Biochemist: The target is a DUF2141 domain-containing protein from Flavobacteriaceae: MRNIIGLITLLATWALPAQNRLEIEVEGVEASEGEIQIALYTHEKDFLSMEGVFRADSVKASKGTTLISVEDLPAGTYALAIFHDRNSNKRLDTNWIGVPKEPLGFSNARMRTFGPPTFEDCMMHVQADARITIRLE

The starting nanobody, numbered sequentially along its chain, is: QVKLEESGGGLVQAGGSLRLSCAASGSTSGVEKMGWFRQAPGKEREFVADIGVRSGKTYYADSVKGRFTIYRDNYKNTVYLQMNSLKPEDTAVYYCNAKEGLLSPDYWGQGTQVTVSS

Computed backbone of the complex, before any changes:
Amino acid sequence: MRNIIGLITLLATWALPAQNRLEIEVEGVEASEGEIQIALYTHEKDFLSMEGVFRADSVKASKGTTLISVEDLPAGTYALAIFHDRNSNKRLDTNWIGVPKEPLGFSNARMRTFGPPTFEDCMMHVQADARITIRLE
Amino acid sequence: QVKLEESGGGLVQAGGSLRLSCAASGSTSGVEKMGWFRQAPGKEREFVADIGVRSGKTYYADSVKGRFTIYRDNYKNTVYLQMNSLKPEDTAVYYCNAKEGLLSPDYWGQGTQVTVSS
């Protein structure tokens, strides 16, 4: 249930902050089971941490392409990590050596041979409504 | 390396209560979340609850909300799962879990059996 009271509270300010919609087109979704989970980060020190996420969201997975719309996003610099949580356990499954079992993707970057991309590799500047395409791998 | 040791399992009648404990030792400074999963015979391991080590923020599976409470002792690196109003469906091996970051591997305890009789 959406909290309508929160919207009213935001409208009571003298000026509304810049509010942008980020549409995320997630490609390479292998099955409609589970959810596509997103984690949006604003700081390098927080990147890929469990507790340093600026905005988290999820949508039911749709095989092939899944669309996610992040509303009311302030202008700024962000990095995005996405994974397909196929068993709804709220964890990225890994194998016995730490390699992720579930498909994942990043804004503007791919998983590297020696580990995940950095925050700087994934940075995107959001200054207006925007759309980004991320392929799960 | 993080080591996890569970305790507190046992046999209890439906409607009863148990408290599970999980003590973490070793190189624990990077652990961001600790929690519990469970596995019933013939079923896959499923999420029960977790807690943020810094924030204290808790999350629960829908099947246990309102009956189970997870909490942490800040000084002992120990996480507890208070299980109230237990049902036969809660019968499982309960595993403690710790996680450092989104992409890091999970750490697991050996498990503790919880059996709820009708």

Structural biologist: Every structure and change in binding discussed here is computed, not measured.

Biochemist: The first mutant has D to E at position 50 of the binder. What happens?

Structural biologist: D50, in CDR2, forms a salt bridge with target R91. Computed binding goes down with glutamate, and the mutant cannot be placed reliably on the target. Since the charge is unchanged, the extra length is probably at fault. D50 stays.

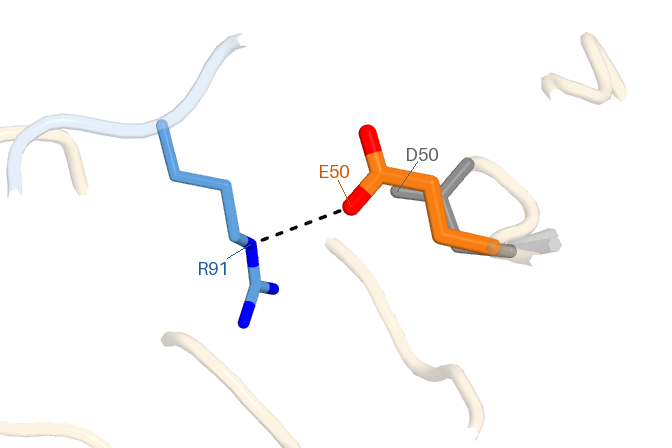
D to E at position 50 beside target R91, with the old side chain gray, the new one orange and the target blue. Only one of the repeated predictions is pictured each time, with dashes for its possible hydrogen bonds; a bond that most other predictions lack is treated as absent in the text.

Biochemist: What about G to K at position 101?

Structural biologist: This CDR3 glycine only grazes target L48 and M50. The mutant is superior by the score and becomes the working design. K101 lies against target L48 and hydrogen-bonds to the backbone of target F47, so its long chain and polar tip may both help. Nearby, binder L102 picks up target L92.

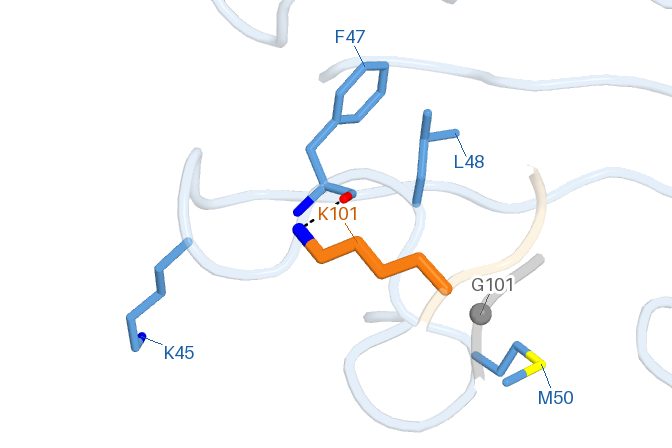
G to K at position 101, with target K45, F47, L48 and M50.

Biochemist: And next door, L to I at position 102?

Structural biologist: L102 makes a backbone-to-backbone hydrogen bond with target L48 and nestles among target L48, M50 and L92. Isoleucine is inferior by the score, so leucine remains. The mutant keeps those contacts except L92, suggesting that branching nearer the backbone limits its reach.

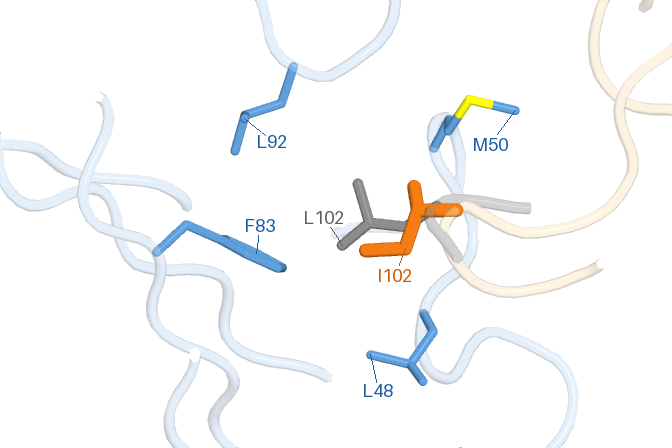
L to I at position 102, with target L48, M50, F83 and L92.

Biochemist: How does G to L at position 52 fare?

Structural biologist: G52, in CDR2, has minimal contact with target E51. Computed binding goes up, and the substitution is kept. Leucine rests against target M50 and E51, plausibly covering surface that glycine leaves open. Elsewhere, binder R45 meets target W96, and binder K101 moves its hydrogen bond to the backbone of target K45.

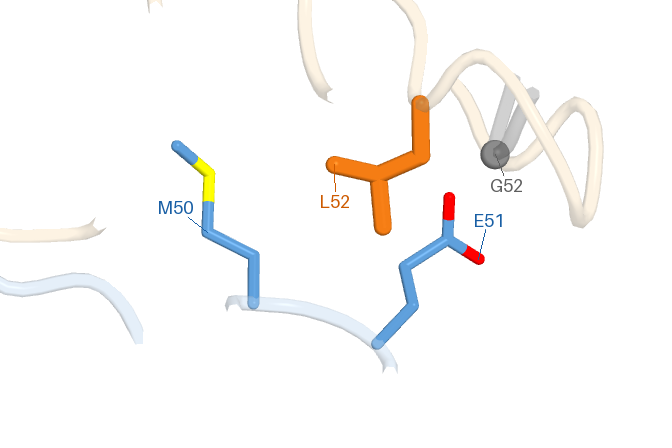
G to L at position 52, with target M50 and E51.

Biochemist: What does K to W at position 33 do?

Structural biologist: K33, in CDR1, leans on target M50 and sits near the like charge of target R91. This mutant is far inferior by the score, and K33 is retained. No dependable bound arrangement emerges. Perhaps the bulky ring cannot fit, outweighing any relief from charge repulsion.

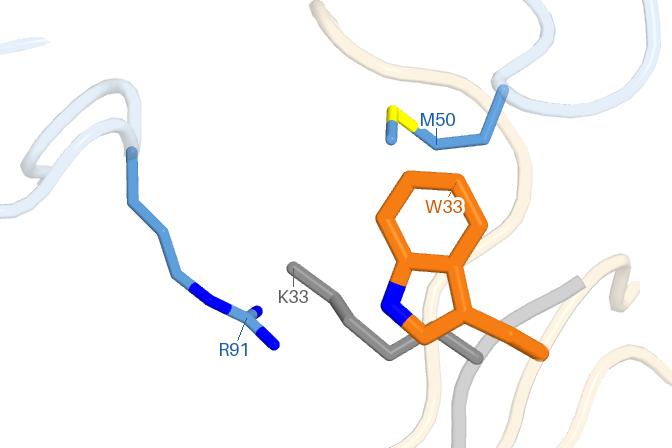
K to W at position 33, with target M50 and R91.

Biochemist: And K to A at position 101?

Structural biologist: In the working design, K101 bonds to the backbone of target K45 and touches target L48. Computed binding goes down sharply, so lysine stays. Alanine scarcely reaches target L48 and M50 and loses the hydrogen bond. Together with glycine's result, this suggests that the position needs reach.

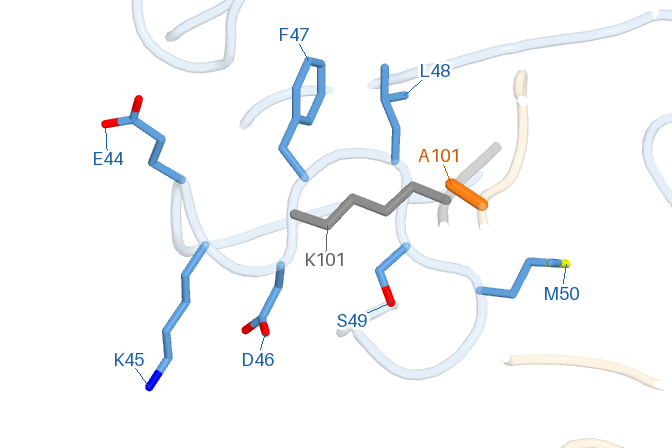
K to A at position 101, with target residues E44 through M50.

Biochemist: What comes of E to L at position 100?

Structural biologist: E100, in CDR3, just brushes target M50. The mutant is inferior by the score and is set aside. Leucine makes equally little contact, while binder L52 loses its packing against target M50 and binder K101 gains a bond to the backbone of target F47. The cost may be indirect, as the local contacts don't explain it.

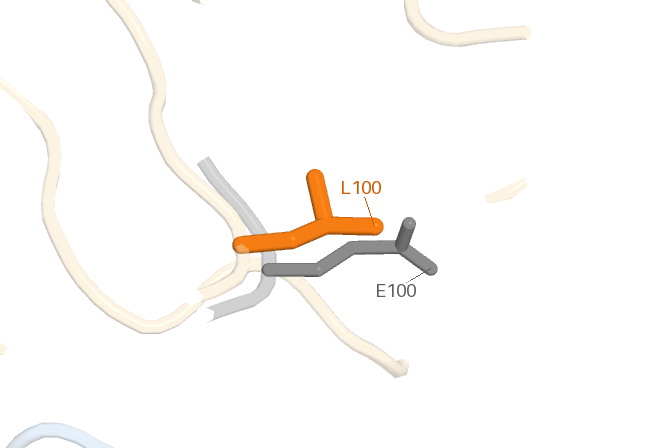
E to L at position 100, with no target residue close enough to draw.

Biochemist: How about E to V at position 32?

Structural biologist: E32, in CDR1, sits against target S49, hydrogen-bonding to it and to the backbone of target M50. With valine, computed binding goes down a long way, and the prediction finds no trustworthy placement. Valine's side chain cannot make those bonds, which likely contributes. The working design keeps E32.

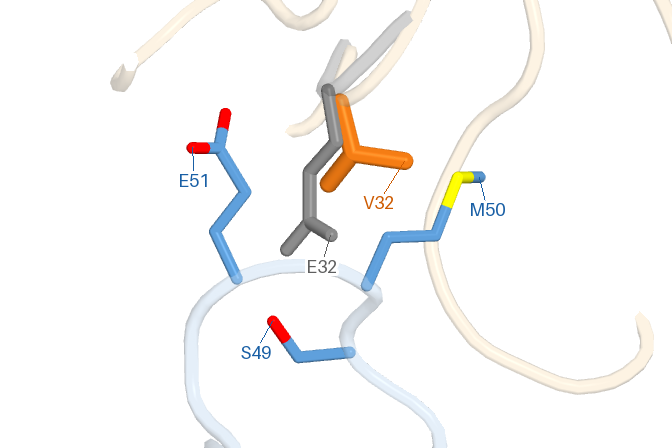
E to V at position 32, overlaid on the working design's pose, with target S49, M50 and E51.

Biochemist: What about R to K at position 54?

Structural biologist: R54, in CDR2, lies along target E51, bonds to it through the binder backbone, and also bonds to that glutamate's backbone. The mutant is about level by the score, so R54 stays. Lysine keeps the packing and the binder backbone's bond, suggesting that the bond from arginine's side chain is dispensable.

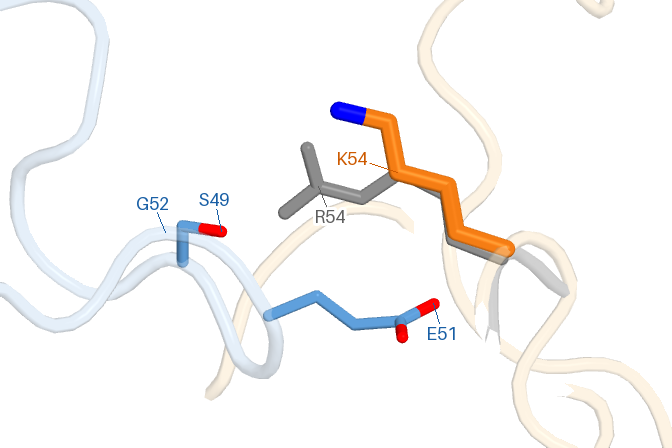
R to K at position 54, with target S49, E51 and G52.

Biochemist: And D to S at position 106?

Structural biologist: D106, in CDR3, makes only glancing contact with target W96 and G98. Computed binding goes up, and S106 joins the working design. Serine has no consistent target contact, but binder framework residues F37 and E44 now meet target W96, and binder Y59 hydrogen-bonds to target N89. Removing the aspartate may let that tryptophan settle against the framework.

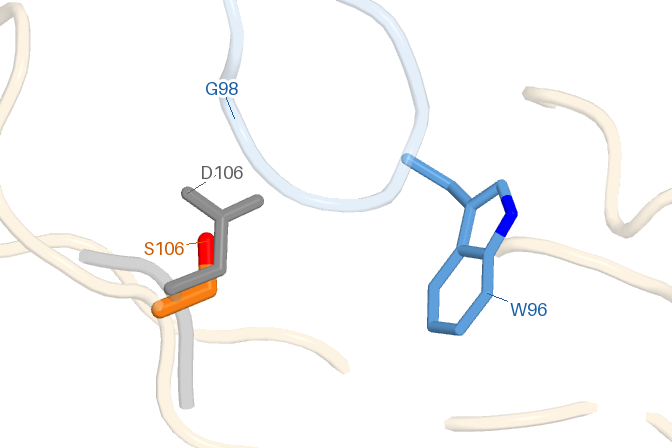
D to S at position 106, with target W96 and G98.

Biochemist: What happens with R to N at position 54?

Structural biologist: Arginine still has its packing and hydrogen bonds with target E51. Computed binding is essentially unchanged, and the substitution isn't adopted. Asparagine retains only the bond from its own backbone to that glutamate, so even the packing seems to add little.

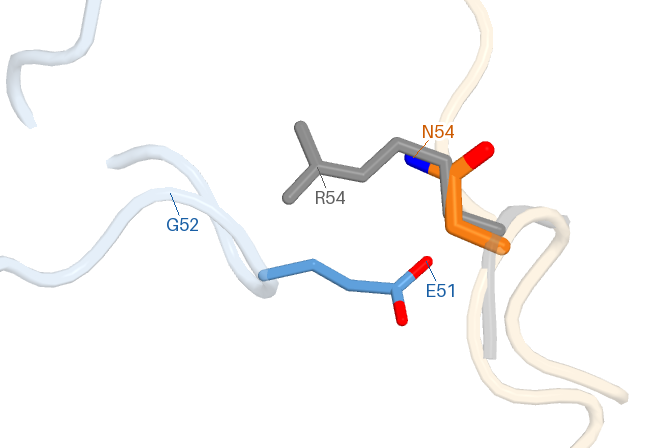
R to N at position 54, with target E51 and G52.

Biochemist: And an aromatic ring, R to Y at position 54?

Structural biologist: Starting from the same arginine contacts with target E51, this mutant comes out roughly equal by the score. Tyrosine also keeps just its backbone's bond to that residue, and binder K101 loses touch with target S49. The main chain appears to do the work here. R54 remains.

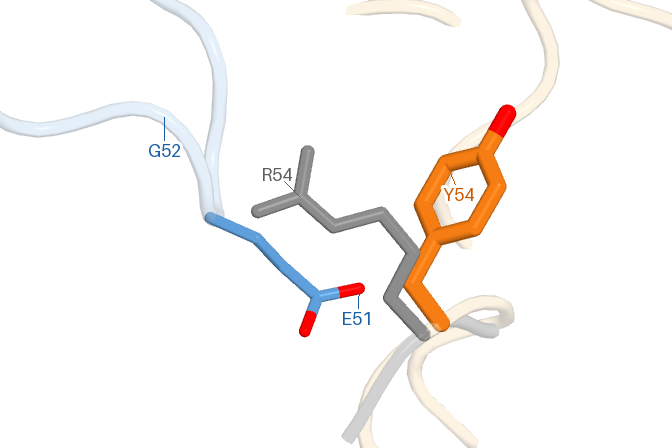
R to Y at position 54, with target E51 and G52.

Biochemist: How does Y to W at position 59 compare?

Structural biologist: Y59, in CDR2, hydrogen-bonds to target N89 and rests against it and target R91. Computed binding holds about steady, so tyrosine stays. Tryptophan covers the same residues and bonds to the backbone of target N89, with some contacts gained and lost elsewhere. Either ring seems to suit this patch.

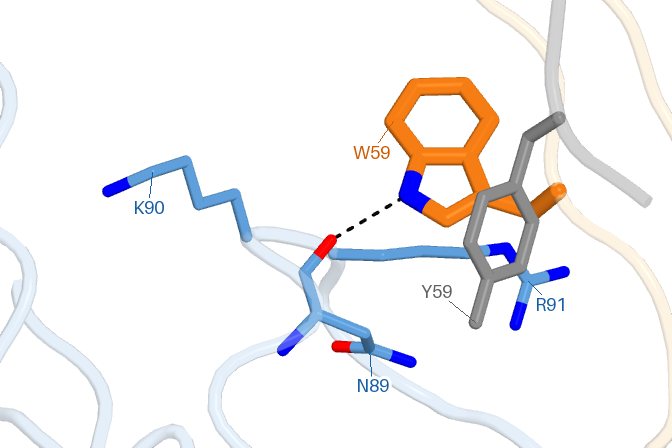
Y to W at position 59, with target N89, K90 and R91.

Biochemist: What about L to R at position 52?

Structural biologist: L52 lies against target M50 and E51. Arginine is inferior by the score and isn't kept. It touches both residues but brings a positive charge near target R91, while binder Y59 loses target N89 and binder E44 loses its packing against target W96. Repulsion may unsettle that side of the interface.

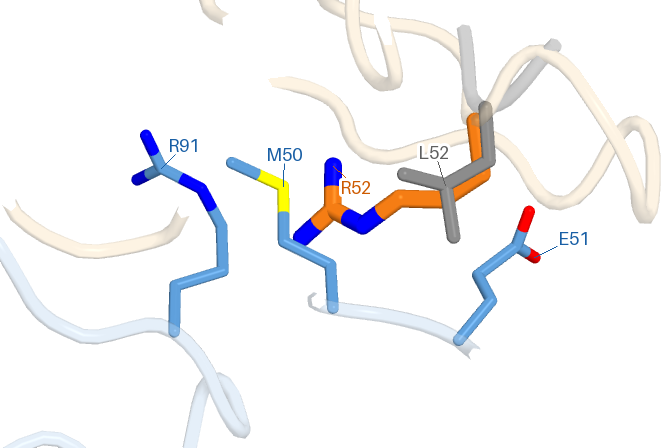
L to R at position 52, with target M50, E51 and R91.

Biochemist: And L to G at position 52, now that S106 is present?

Structural biologist: This removes the same leucine from target M50 and E51. Computed binding goes down steeply, so L52 stays. Glycine hardly contacts target E51, and new contacts elsewhere don't compensate. The comparisons here suggest a need for side-chain bulk without positive charge.

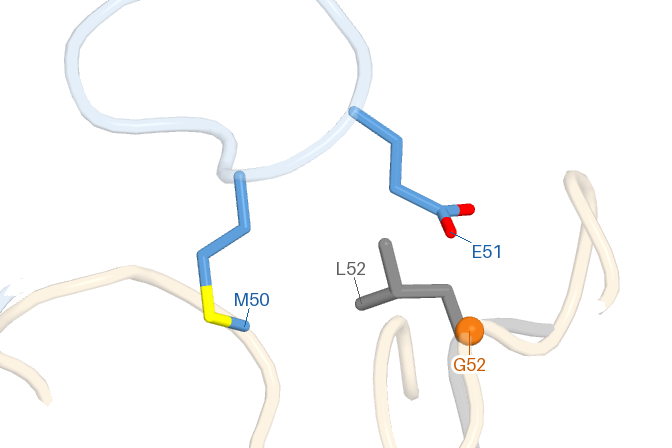
L to G at position 52, with target M50 and E51.

Biochemist: What does Y to R at position 59 give?

Structural biologist: The tyrosine spans target N89 and R91, hydrogen-bonding to the former. By the score the mutant is inferior, and Y59 is retained. Arginine gains a salt bridge with target D93, but loses target N89 and presses against the positive target R91. Those costs probably outweigh the new bridge.

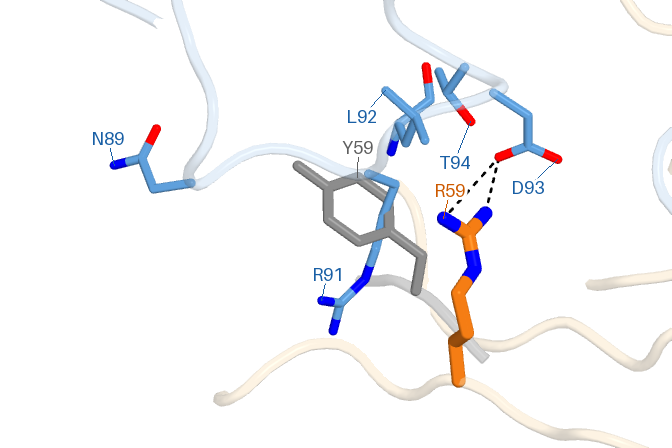
Y to R at position 59, with target N89, R91, L92, D93 and T94.

Biochemist: How about E to D at position 32?

Structural biologist: E32 bonds to target S49 and the backbone of target M50. Aspartate proves far inferior by the score, leaving the binder's placement uncertain, so E32 stays. Charge alone apparently isn't enough. Taken with valine, this suggests that the carboxylate needs glutamate's length to reach its partners.

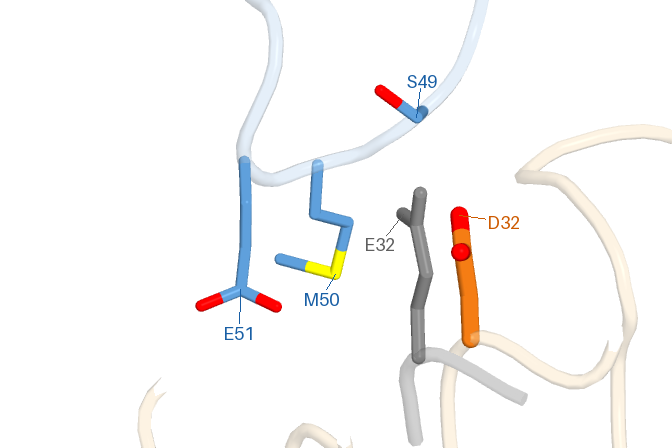
E to D at position 32, with target S49, M50 and E51.

Biochemist: And S to T at position 55?

Structural biologist: S55, in CDR2, hydrogen-bonds to target E51 through both backbone and side chain. Computed binding goes down, and serine is kept. Threonine preserves both kinds of bond, so the contacts don't account for the difference.

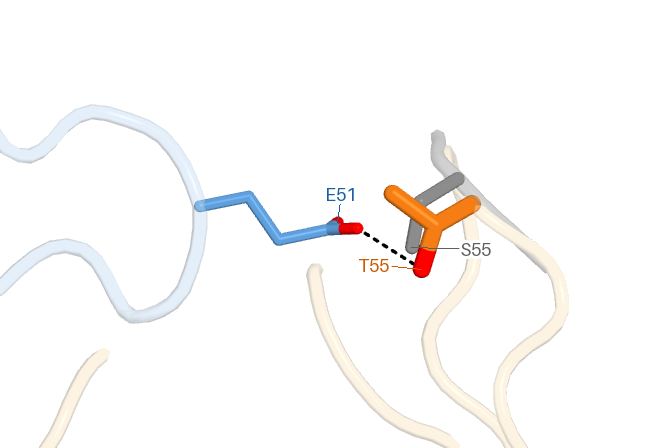
S to T at position 55, with target E51.

Biochemist: Which design is best overall?

Structural biologist: The one combining G to L at position 52, G to K at position 101 and D to S at position 106. It is far superior to the start by the score, with moderate confidence in its predicted interface. Its sequence is: QVKLEESGGGLVQAGGSLRLSCAASGSTSGVEKMGWFRQAPGKEREFVADILVRSGKTYYADSVKGRFTIYRDNYKNTVYLQMNSLKPEDTAVYYCNAKEKLLSPSYWGQGTQVTVSS

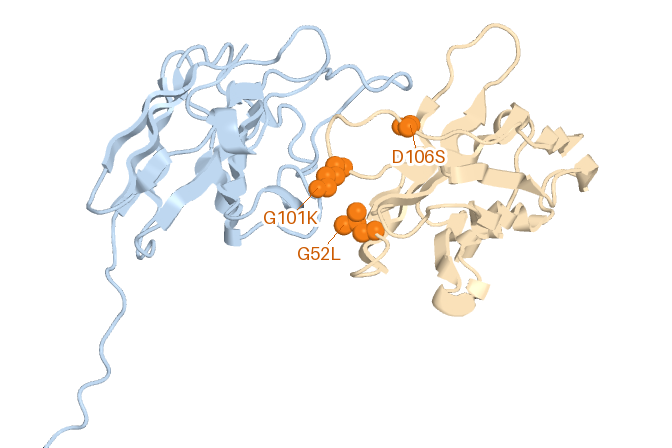
The final complex, with the target pale blue, the binder pale orange and side chains that differ from the start as orange spheres.

Biochemist: So what does this target want from a binder?

Structural biologist: The predictions favor a close fit around the target loop from L48 to E51. On the binder, that means leucines at 52 and 102 against target M50, a long lysine at 101 across target L48, and glutamate at 32 and serine at 55 for hydrogen bonds. Binder position 54 seems to act through its backbone and tolerates varied side chains.

Around target R91, they favor a short acid at binder position 50 and an aromatic ring at 59. Serine is preferred to aspartate at binder position 106, perhaps because it helps the framework meet target W96.

The largest predicted losses come from shrinking binder residues 52 or 101, shortening or removing the acid at 32, and replacing K33 with tryptophan. The predictions also argue against arginine at binder positions 52 and 59, near target R91, and against leucine at binder position 100. Even conservative substitutions at binder positions 32, 50, 55 and 102 lower computed binding, so length and shape appear to matter alongside chemical class.